# Fitting a helical minibinder to a PRD domain

The starting design is a 71-residue minibinder that lays its second helix across its target, a PRD domain-containing protein from Eubacteriales.

Target: MELTLRLDILRDAGQLSKENYNKIIQVINYFEEKRGVKLLEDNASMFITHLCSALGRIEENNLVNKLDDVVAQSLKENENYDEALKVAKDLEAVLGEIPDSELDFIVMHVCTLI

Starting design: QEELVELVEEKLEVIEKVIEIAKSRAEEEIEASGDPKARLFYYSQYYSIKDNGKLDVIYEVELEEREKKKQ

Predicted structure:
Amino acid sequence: MELTLRLDILRDAGQLSKENYNKIIQVINYFEEKRGVKLLEDNASMFITHLCSALGRIEENNLVNKLDDVVAQSLKENENYDEALKVAKDLEAVLGEIPDSELDFIVMHVCTLI
Amino acid sequence: QEELVELVEEKLEVIEKVIEIAKSRAEEEIEASGDPKARLFYYSQYYSIKDNGKLDVIYEVELEEREKKKQ
Repeated sequence: MELTLRLDILRDAGQLSKENYNKIIQVINYFEEKRGVKLLEDNASMFITHLCSALGRIEENNLVNKLDDVVAQSLKENENYDEALKVAKDLEAVLGEIPDSELDFIVMHVCTLI
Repeated sequence: QEELVELVEEKLEVIEKVIEIAKSRAEEEIEASGDPKARLFYYSQYYSIKDNGKLDVIYEVELEEREKKKQ
């Protein structure tokens, strides 16, 4: 099942702007082309849905509370953390600057994808 | 359309209860001093449900509507 069906539905339901839809498509392409990871509904629906919400919040300057310190420490101990952080920073070329409060959530999702 | 809105609202009330359950499970793992990977897993589930729940409900409801119209 394709992630684009999810994105189409969320856009048509008024939950995803055309601009942010295109940004997320570029994220999907980044993983396939630069990381050799094909994002599908089965493996990435949570990550992609998170990006829909996060991009909307960033645009509205409606920042979330940062990740709980205990969870953030567990994240930094994950064997994939350093690579996932690099991926999240690479995504700034597509998503724009990621606020610190959003960054660890994105890194957490990326740890499950790589 | 009003029926879809009501259905979404009903599902969102369930999601709020699920969020509390996921939080409680994550807190239990912290106190139990379990595997750090298990701790991260439970918290990632909690945050995913909390953050994505509304959009997942909207997606599911709208997907079902589209599938009905196809066949």

Early in that helix, binder Leu40, Tyr43, Ser44 and Tyr47 cover a mostly nonpolar patch around target Val71, Phe105 and Met108. Midway, binder Asp51 and Asn52 meet a more polar region around target Thr49, His50 and Arg57. Farther along, binder Tyr59, Glu62, Leu63 and Arg66 surround target Ile9.

Every structure and binding effect here is a computed estimate, presumably sensible but never measured. All mutations are in the binder, and each design is built on and compared with the running best.

## Along the binding helix

Problem: What happens on mutating Ser48 to Gly?

Solution: Predicted affinity falls sharply. Serine only grazes target Met46 and His109, yet the mutant has no reliable placement. Such light contacts explain little, but glycine's flexibility may destabilize the helix.

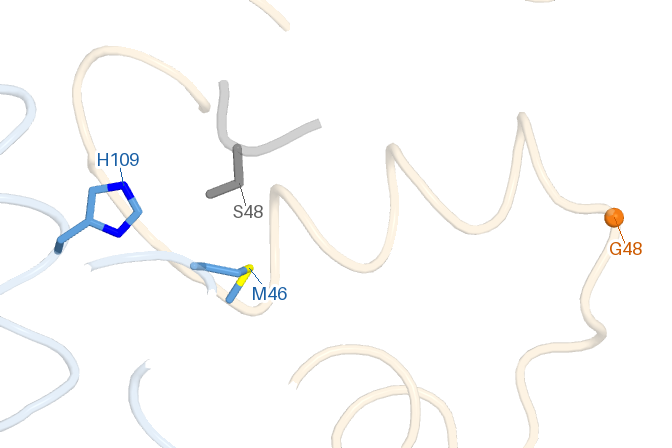
Ser48 to Gly overlaid on the earlier pose, with the old side chain gray, the new residue orange, and target Met46 and His109 blue. The close-ups each come from a single predicted structure, whose polar contacts are dashed; the text counts only contacts that most of the models share.

Problem: What about Ser48 to Ala, Asn52 to Glu and Tyr59 to Phe together?

Solution: They are predicted to weaken binding. Ala48 rests on target Met46, and Phe59 retains the contacts with target Arg6 and Ile9. Glu52 trades a hydrogen bond to the target's Met46 backbone for bonds to its His50 and Ser53 and a salt bridge with its Arg57. Binder Leu55 shifts from target Leu10 to Ser53. Extra polar contacts do not guarantee a gain.

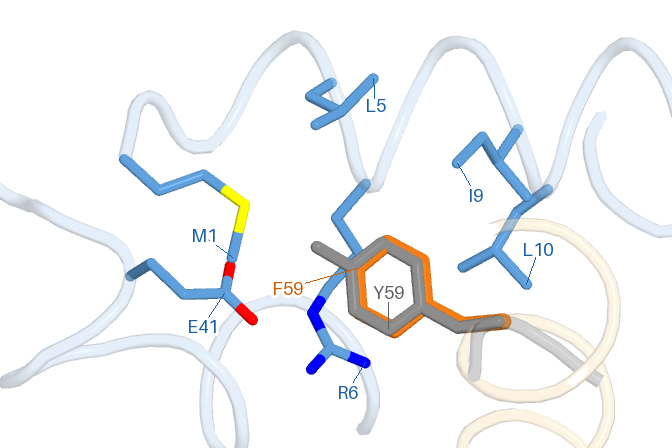
Tyr59 to Phe beside target Arg6, Ile9 and Glu41.

Problem: How does Asn52 to Trp fare?

Solution: It is expected to hurt badly. Asparagine bonds to the target's Met46 backbone and lies against its Thr49. With tryptophan no convincing complex emerges, probably because the large ring does not fit.

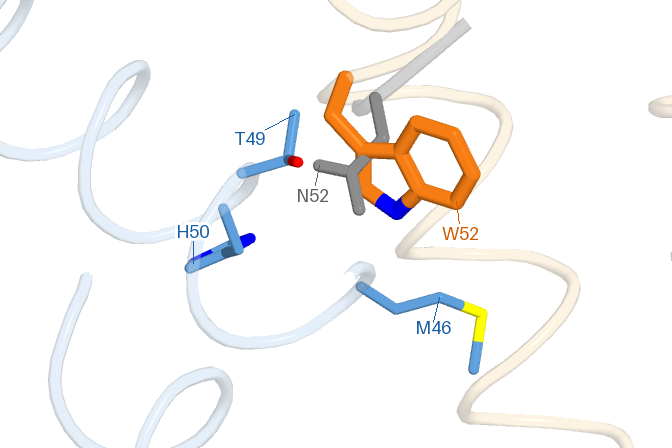
Asn52 to Trp near target Met46, Thr49 and His50.

Problem: What does Tyr59 to Glu do?

Solution: It is predicted to impair binding severely, leaving the pose uncertain. Tyrosine lies against target Arg6 and Ile9. Glutamate could attract the arginine, but the site seems to prefer a broad ring.

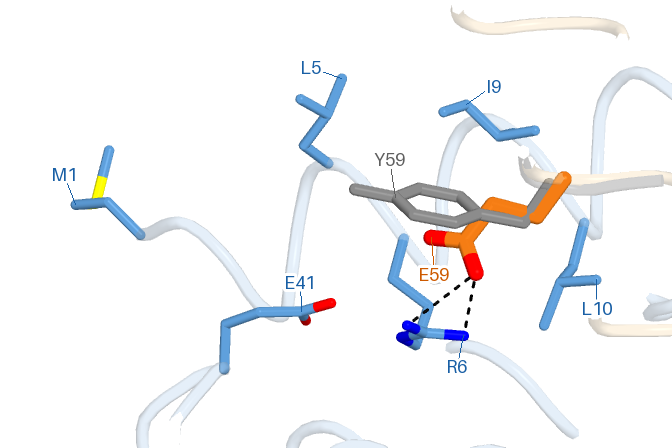
Tyr59 to Glu near target Arg6, Ile9 and Glu41.

## Around target Met108 and Met46

Problem: What follows from Leu40 to Val?

Solution: Predicted affinity falls steeply. Leucine reaches target Leu75, Asn78 and Met108, whereas the valine design cannot be placed with confidence. Valine is also nonpolar but probably too short.

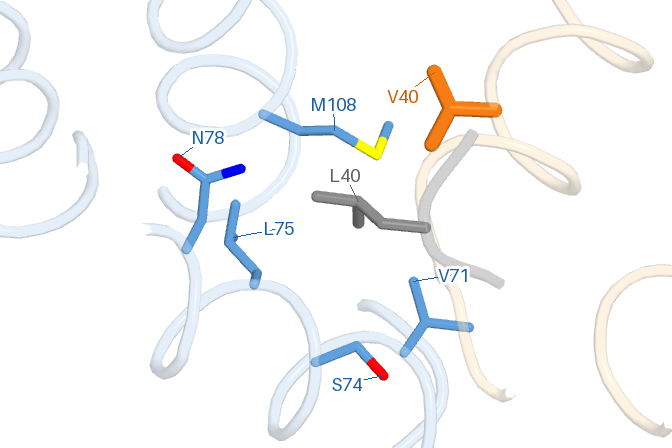
Leu40 to Val overlaid on the earlier pose, with target Leu75, Asn78 and Met108.

Problem: How do Ile30 to Ala, Ser48 to Glu and Asp51 to Pro combine?

Solution: They are expected to reduce affinity greatly. Ile30, in the first helix, and Ser48 only brush the target, while Asp51 bonds to target His50 and pairs with its Arg57. No dependable pose remains. A helix-breaking proline is a plausible cause, though its effect is not isolated.

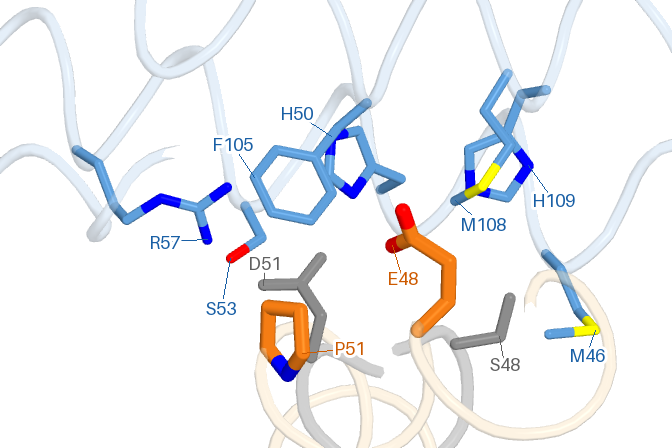
Ser48 to Glu and Asp51 to Pro near target Met46, His50 and Arg57.

Problem: What is the effect of Tyr47 to Asp?

Solution: It is predicted to weaken binding. The ring covers target Leu67, Val71, Phe105 and Met108, and without it the placement becomes doubtful. A short, charged side chain likely suits this oily patch poorly.

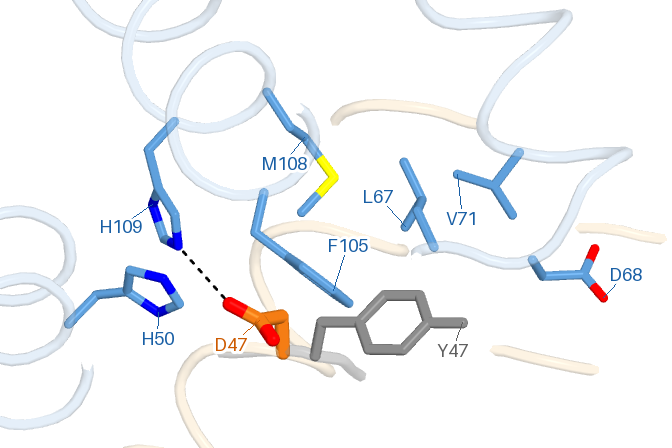
Tyr47 to Asp among target Leu67, Val71, Phe105 and Met108.

Problem: What happens with Ser44 to Val?

Solution: Predicted affinity rises, making this design the running best. Both residues touch target Met108, but valine presumably offers methionine a better nonpolar partner. Elsewhere, binder Tyr59 gains a hydrogen bond to target Glu41.

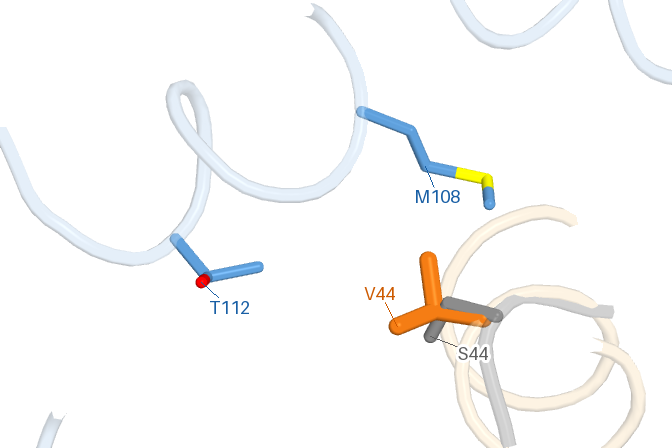
Ser44 to Val beside target Met108 and Thr112.

Problem: What about Asn52 to Asp?

Solution: It is predicted to impair binding greatly, and no clear pose results. Asparagine sits against target Thr49 and His50 and bonds to the target's Met46 backbone. Aspartate is similar in shape but charged and unable to donate a hydrogen bond. It may also be too short to reach target Arg57 as glutamate does.

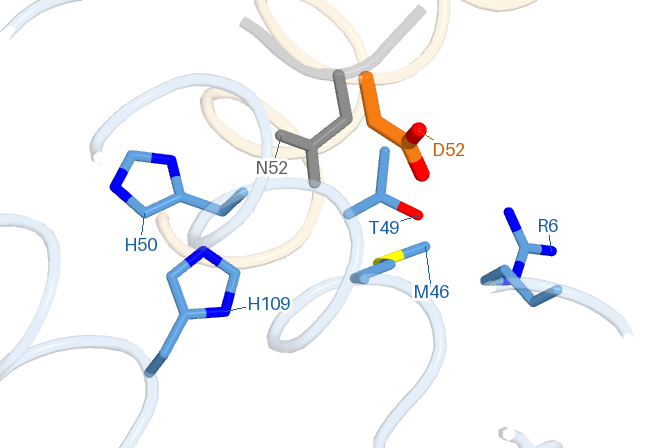
Asn52 to Asp near target Met46, Thr49 and His50.

Problem: How do Ala26 to Leu, Pro36 to Lys and Arg39 to Lys fare?

Solution: They are predicted to strengthen binding, and all join the running best. Position 26 has no lasting target contact, position 36 loses a faint one with target Glu77, and position 39 still skims target Ser74.

Elsewhere, binder Leu40 gains target Cys111, and binder Val44 gains target Met46 and His109. Binder Asn52 and Tyr59 lose their bonds to target Met46 and Glu41, and binder Leu55 leaves target Leu10. The benefit may come indirectly from reseating the helix, with no single mutation clearly responsible.

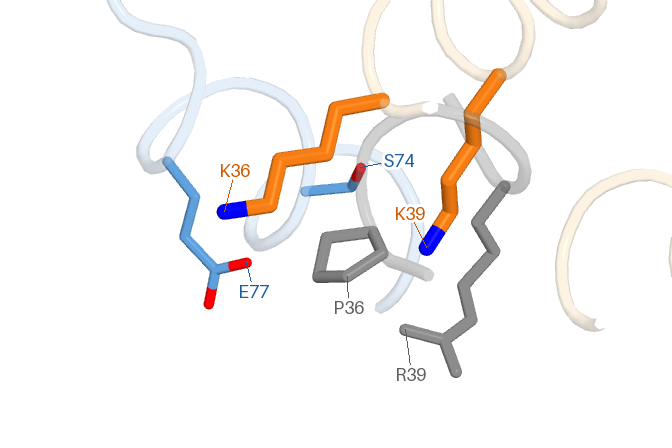
Arg39 to Lys and Pro36 to Lys near target Ser74 and Glu77.

## The ends and flanks of the interface

Problem: What comes of Leu40 to Gly, Leu63 to Glu and Arg66 to Asp?

Solution: Predicted affinity falls sharply, with no trustworthy pose. Leu40 had packed against target Asn78, Met108, Cys111 and Thr112, and the other two against target Ile9. Lost packing may matter, as may turning Arg66's attraction to target Asp12 into repulsion.

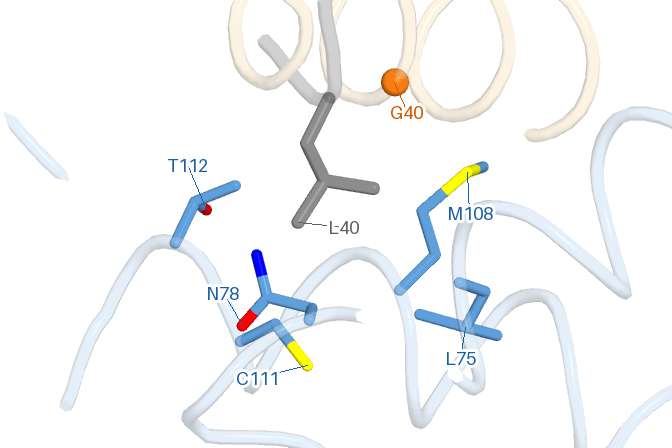
Leu40 to Gly overlaid on the earlier pose, with target Met108, Cys111 and Thr112.

Problem: What does Ser48 to Asp do?

Solution: It is expected to reduce affinity. Aspartate keeps serine's contact with target Met46, and binder Tyr47 regains target Val71. The cost may lie in placing a charge against methionine.

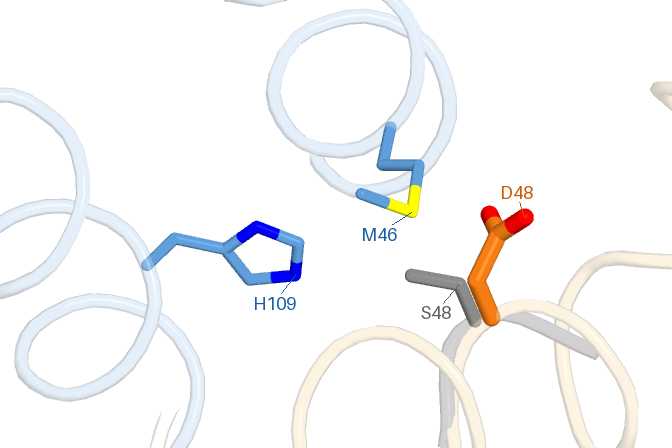
Ser48 to Asp beside target Met46 and His109.

Problem: How does Arg66 to Trp fare?

Solution: It is expected to hurt. Arginine touches target Ile9 and forms a salt bridge with target Asp12, whereas tryptophan leans on target Leu5. Binder Glu62 gains target Ala13, and binder Leu55 loses target Cys52. The new packing apparently fails to repay the losses.

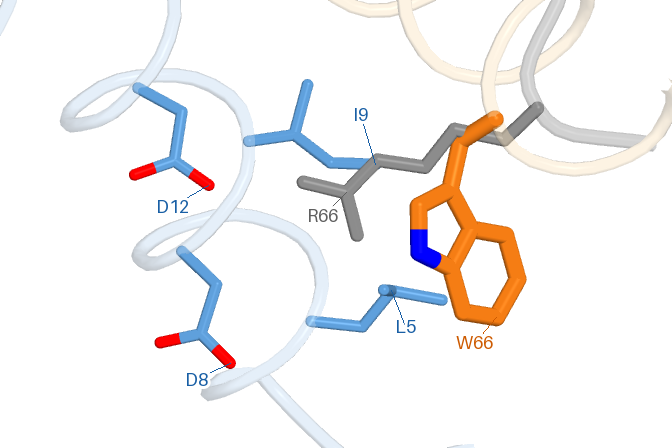
Arg66 to Trp near target Leu5, Ile9 and Asp12.

Problem: And Arg66 to Val?

Solution: This is predicted to weaken binding greatly, leaving the complex unresolved. Valine cannot pair with target Asp12 and probably lacks the reach that lets arginine or tryptophan pack here.

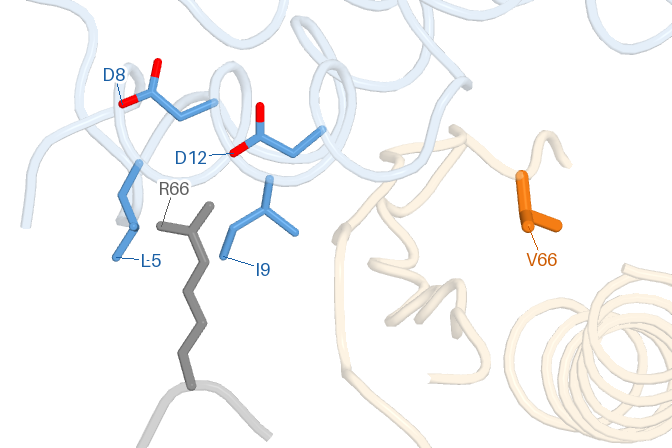
Arg66 to Val overlaid on the earlier pose, with target Leu5, Ile9 and Asp12.

Problem: What about Tyr43 to Trp, Gln45 to Tyr and Ile58 to Arg?

Solution: Predicted affinity falls steeply. The original residues touch target Val71, Met46 and Gln15, respectively, and the new design has no settled placement. Every replacement is larger, so crowding is possible at any of them.

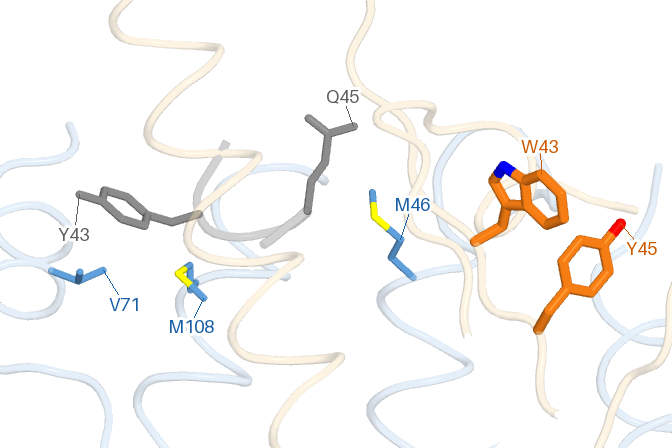
Tyr43 to Trp and Gln45 to Tyr overlaid on the earlier pose, with target Met46, Val71 and Met108.

Problem: What follows from Leu40 to Ala, Gln45 to Asn and Leu63 to Trp?

Solution: The set is expected to hurt badly, and its pose is unreliable. It shortens the side chains facing target Met108 and Met46 and enlarges one facing target Ile9. The earlier valine result suggests that shrinking Leu40 contributes.

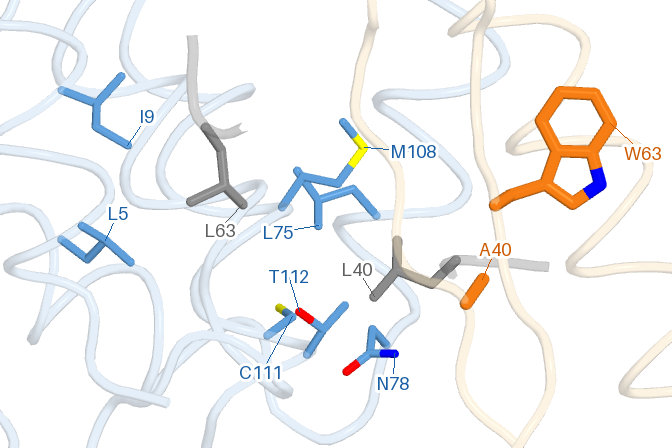
Leu40 to Ala and Leu63 to Trp overlaid on the earlier pose, with target Ile9, Met108 and Cys111.

## The centre, near target His50 and Arg57

Problem: How do Val44 to Tyr, Asp51 to Ser and Leu55 to Tyr combine?

Solution: They are predicted to impair binding severely. Tyr44 exchanges target Met108 for Thr112, Ser51 bonds to target His50 where aspartate made only glancing contacts, and Tyr55 adds target Leu10. Binder Lys36 gains a salt bridge with target Glu77, and binder Asn52 switches its bond from target His50 to the Met46 backbone. Binder Leu40 and Ser48 lose target Cys111 and Met46, respectively. The larger rings may disturb the fit, but the contacts do not explain so large a loss.

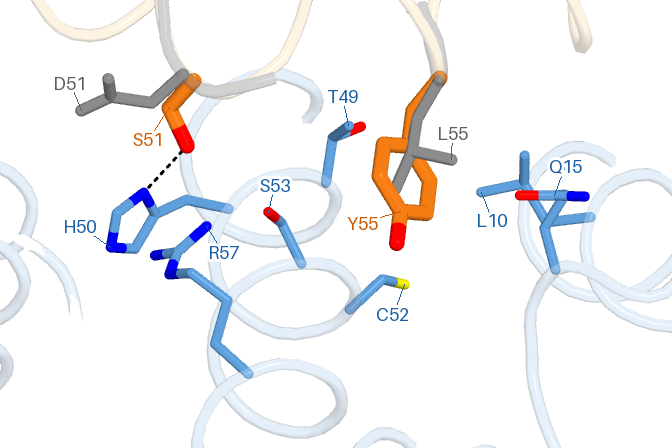
Leu55 to Tyr and Asp51 to Ser near target Leu10, His50, Ser53 and Arg57.

Problem: What is the effect of Asp51 to Leu?

Solution: It is predicted to improve binding, and this design becomes the running best. By now aspartate only grazes target Ser53, Arg57 and Phe105. Leucine packs against that phenylalanine, a likely source of the gain, while its backbone hydrogen-bonds to the other two. Binder Asn52 adds contact with target Ser53 and a bond to target Arg57. Binder Glu62 gains target Ala13, while binder Leu55 leaves target Thr49.

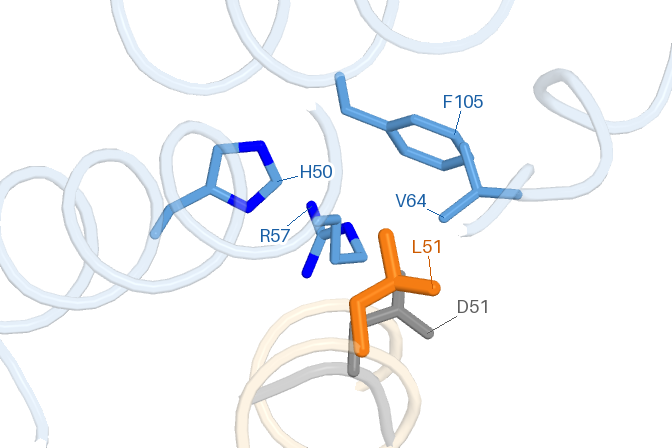
Asp51 to Leu among target His50, Arg57, Val64 and Phe105.

Problem: What does Tyr59 to Phe do alone?

Solution: Predicted affinity is essentially unchanged, so the running best keeps tyrosine. Phenylalanine holds target Arg6 and Ile9 and adds target Met1, while binder Leu51 picks up target Val64. The ring appears to matter more than its hydroxyl.

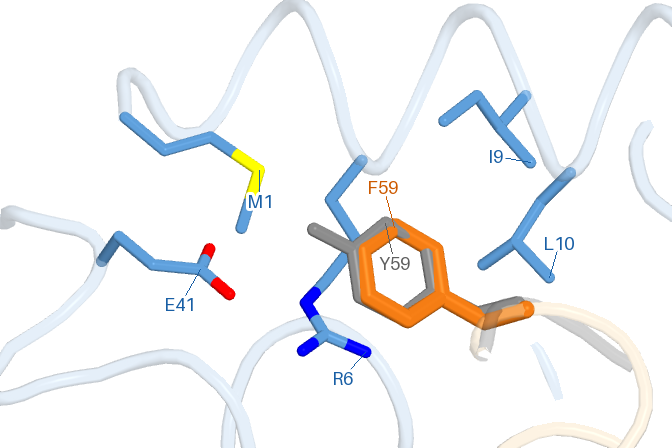
Tyr59 to Phe beside target Met1, Arg6 and Ile9.

## The whole interface

The best design carries Ala26 to Leu, Pro36 to Lys, Arg39 to Lys, Ser44 to Val and Asp51 to Leu. Its interface is confidently modelled, and it is predicted to bind far better than the start.

Final design: QEELVELVEEKLEVIEKVIEIAKSRLEEEIEASGDKKAKLFYYVQYYSIKLNGKLDVIYEVELEEREKKKQ

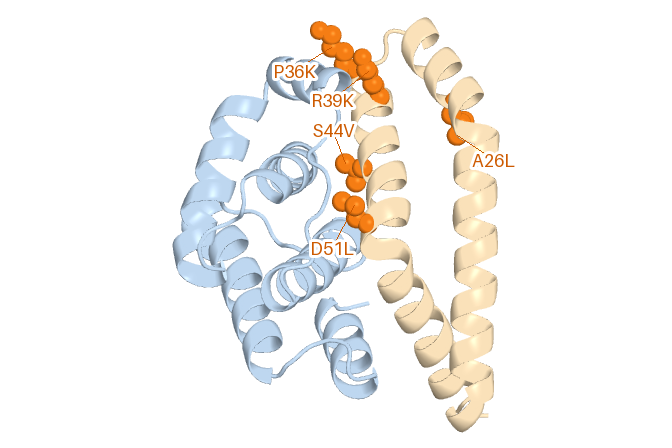
The final complex, with the target pale blue, the binder pale orange and the mutated side chains as orange spheres.

The predictions favor an unbroken helix with a nonpolar face over target Met46, Phe105 and Met108. On the binder, that means leucine's reach at position 40, a compact valine at 44, an aromatic ring at 47 and leucine at 51. Serine suits position 48, and neutral Asn52 supplies hydrogen bonds to target His50, Ser53 and Arg57.

Farther along, binder Leu55 packs against target Leu10 and Cys52, and binder Asp56 pairs with target Arg6. Around target Ile9, the predictions favor tyrosine or phenylalanine at binder position 59 and arginine at 66, although its salt bridge is absent from the final model.

They argue against shortening Leu40, putting glycine at 48, placing tryptophan at 52, or introducing acidic side chains at 47, 48, 52 or 59.